Engineer: A threonine at the end of a target helix sits against both helices of this 70-residue minibinder. The target is YhbY, a ribosome assembly RNA-binding protein from Calditrichota.

Target sequence: MLSGKEKRALRAQGNQLRTEIWVGKEGISEGTLKALENSFNTKELVKIKLQENCPLEKQEVADILCRKTRSELVQILGNTILLYRPLPEEQ

Starting binder: SRAEVRAAMREVLRQIRGLLRSTRARIEAISSAGLGEEEEDAAMRAVFSVSRRIQRRLSKRYNALKRQLQ

Predicted structure:
């Protein structure tokens, strides 16, 4: 679990990130989850954007993605969601 | 060989982890420096910008190596 101090630092970092994942009219697909997992292979912080035609609410998308990828919600700002997952430990 | 590719991927991940540790240490140092809010924000943005650029290069290398295994 991230502390409030840690979340503030991650939000500041996220402001400089580009969107990597878009969620549109089909909602969260297997392709969406695969793309997010691939990003988390080398990144701890990933920015997702909901398009206007997305049938899911922002919080619902965040809850599903966090559960499915075992990540933690850092921020919902406008139509963007910022997720955090630490890299796996070295073997 | 495949073993050599996997070893290279592990090395890239080690570099990414080291970068993240160094970035966190720099952020902590900035937080502890007693700077004004605006100066602290500028220093933080500079650290994140450099870190993000390096991490992007390492991520590209990792993915290129991963493709060699497919």
């Amino acid at each position: 679990m991230l502390s409030g101090k840690e979340k503030r630092a991650l939000r500041a970092q996220g402001n400089q990130l580009r969107t990597e994942i878009w969620v549109g009219k089909e909602g969260i697909s297997e392709g969406t989850l695969k793309a997010l997992e691939n990003s988390f292979n080398t990144k701890e912080l990933v920015k997702i954007k909901l398009q206007e035609n997305c049938p899911l609410e922002k919080q619902e998308v965040a809850d599903i993605l966090c559960r499915k990828t075992r990540s933690e919600l850092v921020q919902i700002l406008g139509n963007t969601i910022l997720l955090y997952r630490p890299l796996p430990e070295e073997q | 060989s495949r073993a050599e590719v996997r070893a290279a991927m592990r090395e890239v991940l080690r570099q990414i982890r080291g970068l993240l540790r160094s970035t966190r240490a720099r952020i902590e140092a900035i937080s502890s420096a007693g700077l004004g809010e605006e100066e602290e924000d500028a220093a933080m943005r500079a650290v994140f910008s450099v870190s993000r650029r390096i991490q992007r290069r390492l991520s590209k290398r990792y993915n290129a190596l991963k493709r060699q295994l497919q």

Analyst: That is target Thr42, met by Ile16 on the binder's first helix and Gln55, Ser59 and Tyr62 on its second. All structures and binding effects here come from computation rather than experiment. Each step is compared with the baseline, the best design so far.

Engineer: What does the swap R52N do?

Analyst: It is strongly favored by the calculation and becomes the baseline. On helix 2, Arg52 lies against target Gln16 and hydrogen-bonds to its backbone. Asn52 instead bonds to the side chain and backbone of target Gln13 and touches Leu17, while binder Gln55 and Arg56 gain contacts. The shorter residue may let the helix settle closer.

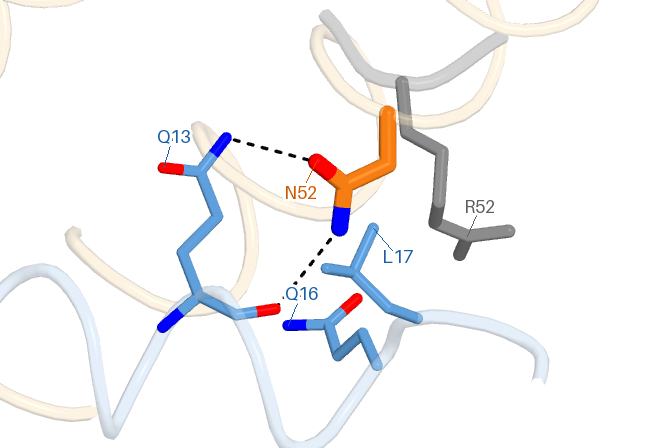
R52N beside target Gln13, Gln16 and Leu17, with the old side chain gray, the new one orange and target residues blue. Here and below, any dashes link polar atoms that lie close in one sampled model; the discussion ignores those that don't recur across predictions.

Engineer: How about F48Y+S59Q, both on helix 2?

Analyst: The pair is strongly disfavored. Tyr48 keeps the ring's contacts with target Ala12 and Gln13 and adds a hydrogen bond to Ala9's backbone. Gln59 bonds to target Thr42's backbone rather than its side chain. Binder Asn52 and Gln55 lose their bonds to the target backbone, suggesting crowding, though neither swap can be blamed alone.

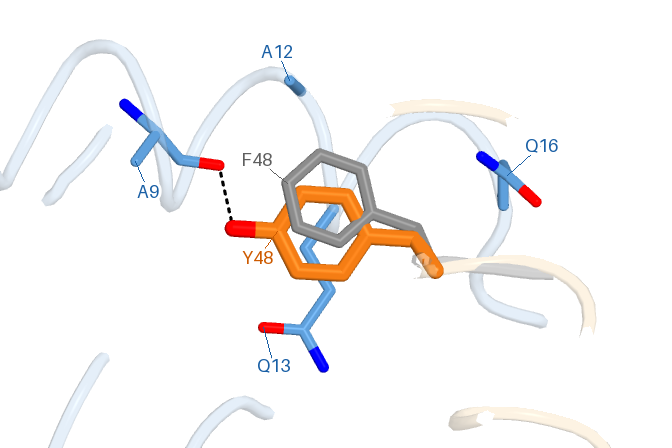
F48Y with target Ala9, Ala12, Gln13 and Gln16.

Engineer: And L20H+K60D?

Analyst: This step is favored, and both swaps carry forward. On helix 1, Leu20 simply rests against target Glu44, whereas His20 also hydrogen-bonds to it. Position 60, on helix 2, has no lasting target contact either way, and binder Asn52 loses its bond to the target backbone. A polar partner plausibly suits glutamate, but histidine's share is not isolated.

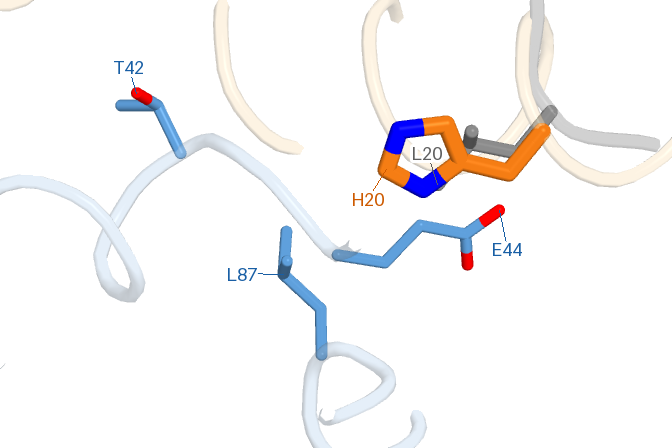
L20H near target Thr42, Glu44 and Leu87.

Engineer: What happens with S31Q?

Analyst: Favored by the calculation, it joins the baseline. Ser31, on helix 1, makes no consistent contact, but the longer glutamine reaches target Lys5 and hydrogen-bonds to its backbone. Binder Met44 and Phe48 also gain contact with target Ala9, and binder His20 with target Leu87, so the new anchor may steady the wider interface.

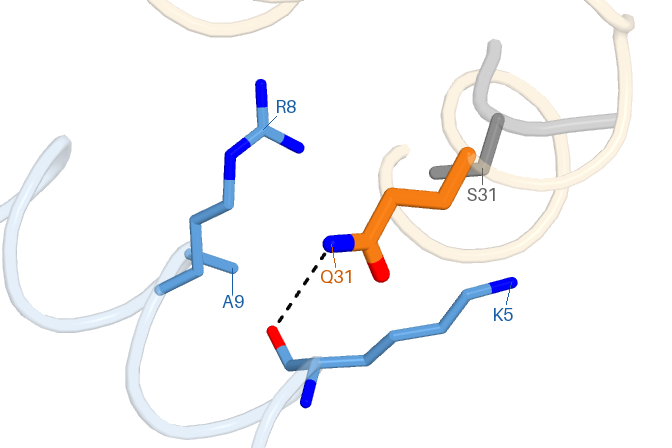
S31Q alongside target Lys5, Arg8 and Ala9.

Engineer: Where does I16Y+Q31W land?

Analyst: It is heavily disfavored. In the baseline, these helix 1 positions meet target Thr42 and Lys5 respectively. With both enlarged, the complex cannot be modelled reliably, so there are no new contacts to interpret. Excess bulk at either position is only a guess.

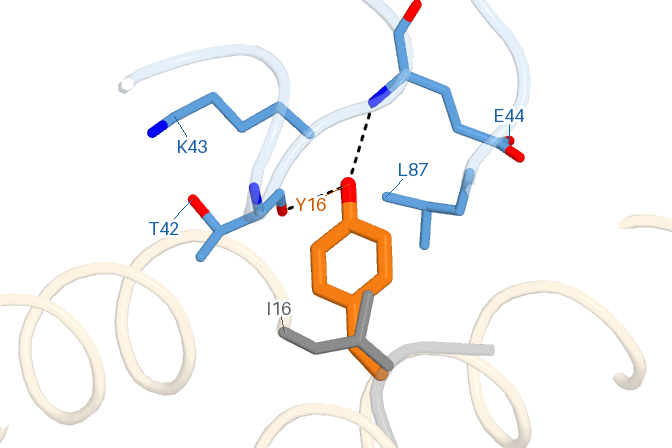
I16Y with target Thr42, Lys43, Glu44 and Leu87.

Engineer: What about reversing a charge on helix 2, R56D?

Analyst: The calculation is indifferent, so Arg56 stays. Arginine lies against target Arg18 despite their like charges, while aspartate forms a salt bridge with target Lys43. Binder Asn52 loses touch with target Leu17, which may offset the better charge pairing.

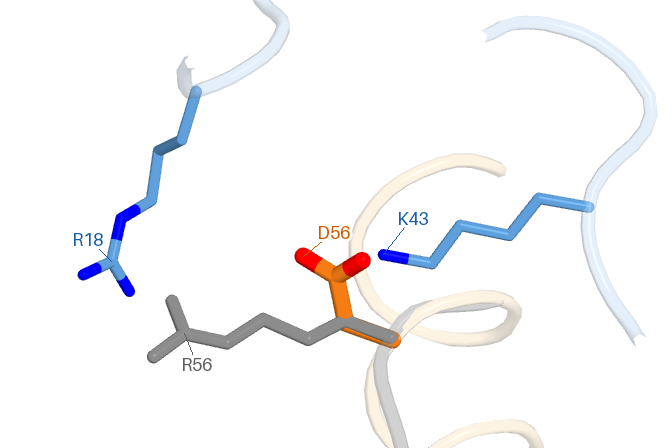
R56D near target Arg18 and Lys43.

Engineer: And I27T, on helix 1?

Analyst: It comes out about level and is not kept. Isoleucine and threonine both just graze target Ala9, so little seems to depend on this side chain. Binder Glu28 ends up near target Glu6 without an evident penalty.

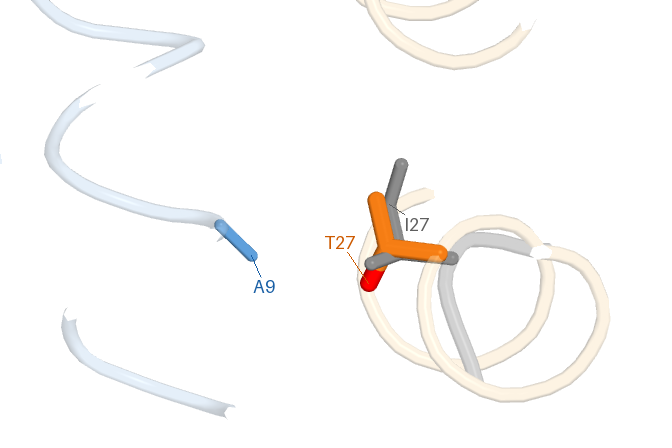
I27T beside target Ala9.

Engineer: How does R14K fare?

Analyst: Neither favored nor disfavored, it leaves the baseline alone. Arg14, on helix 1, touches target Glu90 and forms a salt bridge with it. Lysine keeps the contact without the bridge, suggesting that this charge pair adds little.

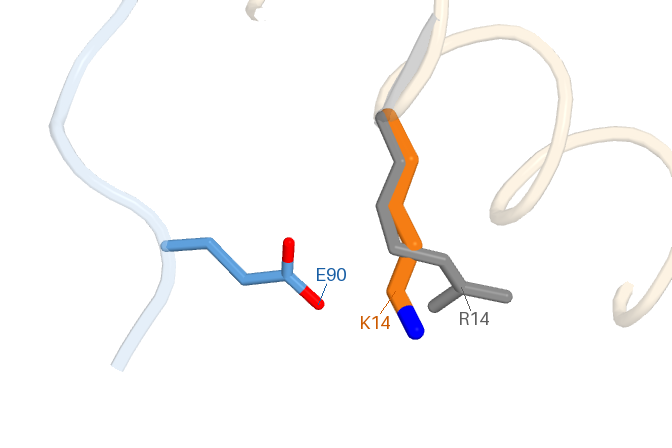
R14K beside target Glu90.

Engineer: What comes of N52I?

Analyst: The result is essentially a tie, and Asn52 remains. Isoleucine gives up the hydrogen bond to target Gln13 but rests against Gln16 as well as Leu17. Compact nonpolar packing can apparently stand in for that bond.

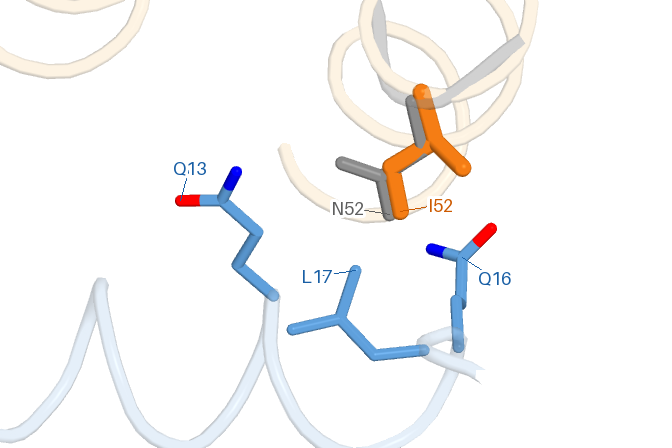
N52I with target Gln13, Gln16 and Leu17.

Engineer: And F48S?

Analyst: That swap is disfavored by the calculation. The Phe48 ring covers target Ala9, Ala12 and Gln13, whereas serine meets only Gln16. Despite some gains elsewhere, binder Gln31 loses its bond to target Lys5, and binder Met44 leaves target Ala9. The small alanines probably offer a surface that needs a broad nonpolar cover.

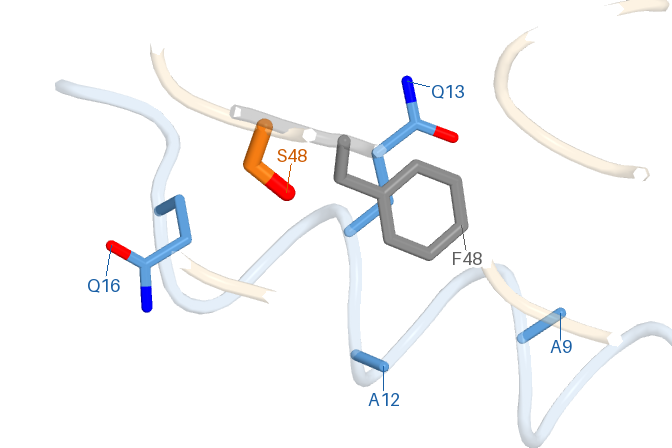
F48S near target Ala9, Ala12, Gln13 and Gln16.

Engineer: What is the verdict on H20K+E40Y?

Analyst: Together they are disfavored by a wide margin. Lys20 forms salt bridges with target Glu44 and Glu89 but lacks histidine's contact with Leu87, and binder Arg24 loses its own bridge to Glu44. On helix 2, Tyr40 merely leans on target Arg8, where Glu40 pairs with its charge. The lost bridges may outweigh the new ones, though the swaps' effects cannot be separated.

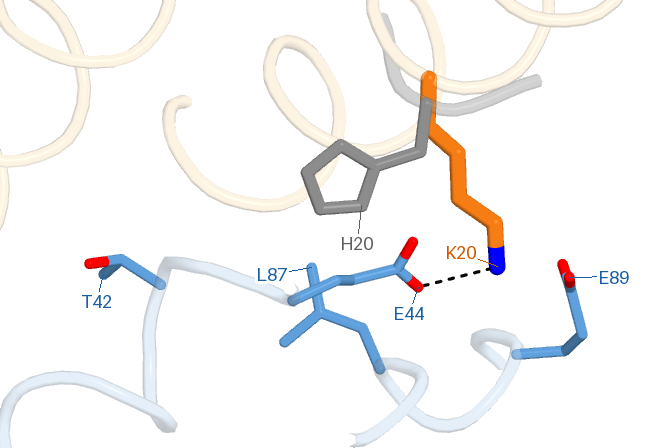
H20K with target Thr42, Glu44, Leu87 and Glu89.

Engineer: How about M44V+Y62T, on helix 2?

Analyst: This pair is strongly disfavored. Met44 sits against target Ala9, while the shorter valine only brushes Ala12. Thr62 still meets target Thr42, as tyrosine does, but binder Gln31 loses its bond to target Lys5. Reduced reach could matter, as could the lower helix preference of these beta-branched residues, and either swap might be responsible.

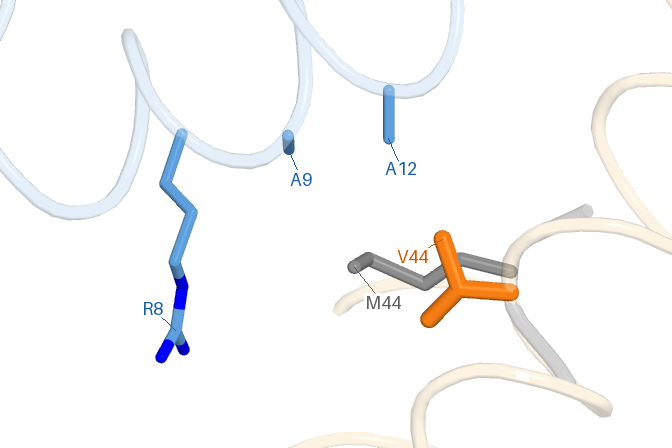
M44V near target Arg8, Ala9 and Ala12.

Engineer: What does F48D give?

Analyst: Aspartate is disfavored. It touches target Gln13 and Gln16 but abandons the ring's contacts with Ala9 and Ala12. As with serine, binder Gln31 loses its hydrogen bond and Met44 its packing, which supports the idea that the ring helps seat this whole region.

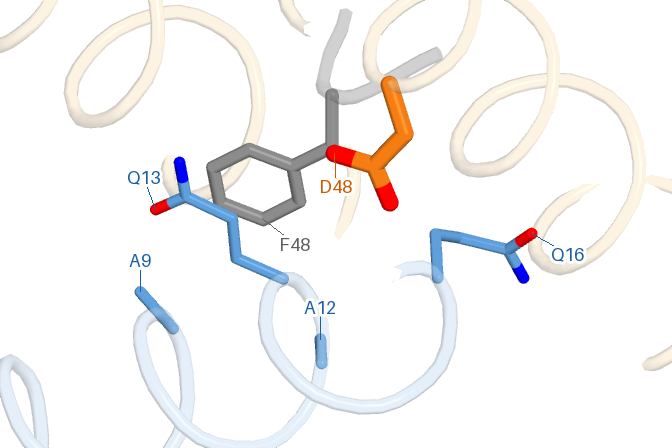
F48D alongside target Ala9, Ala12, Gln13 and Gln16.

Engineer: And R14N?

Analyst: It makes no appreciable difference, and Arg14 stays. Asparagine loses the salt bridge and hardly reaches target Glu90. Taken with the lysine result, that suggests this loop contact is dispensable.

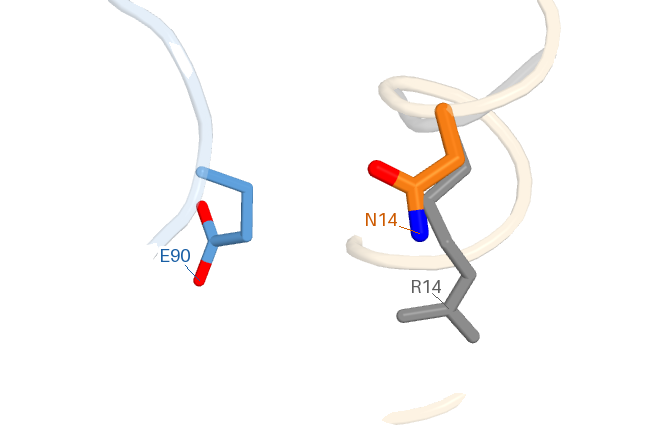
R14N beside target Glu90.

Engineer: How does N52H compare?

Analyst: The step is disfavored by the calculation. Histidine keeps contact with target Leu17 but has neither asparagine's bond to Gln13 nor isoleucine's packing against Gln16. Binder His20, Gln31 and Phe48 also lose interactions, so the rigid ring may shift the binder's seating.

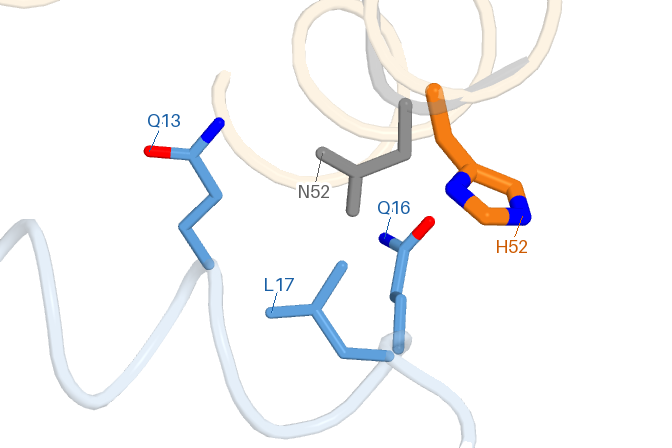
N52H with target Gln13, Gln16 and Leu17.

Engineer: What about R56E?

Analyst: The outcome is neutral, so the baseline holds. Glutamate removes the like-charge pairing with target Arg18 but scarcely reaches that residue, and binder Asn52 loses contact with target Leu17. As with aspartate, gain and loss may cancel.

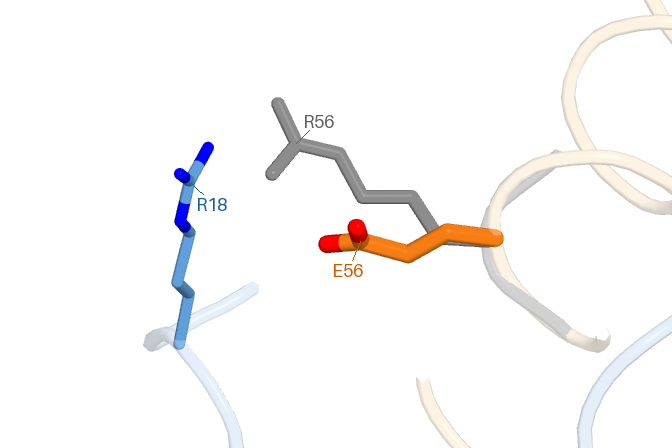
R56E beside target Arg18.

Engineer: Which design ranks highest overall?

Analyst: The one carrying L20H+S31Q+R52N+K60D, which is strongly favored over the start. Its interface is confidently predicted, although His20 now touches target Glu44 and Leu87 without the earlier hydrogen bond.

Final binder: SRAEVRAAMREVLRQIRGLHRSTRARIEAIQSAGLGEEEEDAAMRAVFSVSNRIQRRLSDRYNALKRQLQ

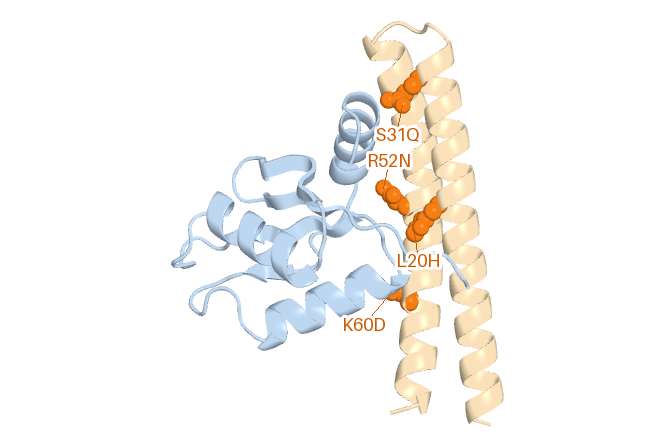
The whole final complex, with the target pale blue, the binder pale orange and side chains that differ from the start as orange spheres.

Engineer: So what does this target want from a binder?

Analyst: The predictions favor a close fit along the target stretch from Lys5 to Leu17. On the binder, that means glutamine at 31 to reach the target backbone, phenylalanine at 48 to cover the alanines, and a compact residue at 52, either asparagine or isoleucine. They disfavor small polar residues at 48 and arginine or histidine at 52.

With less certainty, since the evidence comes from paired swaps, they favor keeping binder Ile16, Ser59 and Tyr62 around target Thr42, binder His20 and Arg24 by target Glu44, and binder Glu40 and Met44 against target Arg8 and Ala9. Binder positions 14, 27 and 56 tolerate the swaps tried. An added salt bridge or hydrogen bond is no assurance of better predicted binding when established contacts are lost along the way.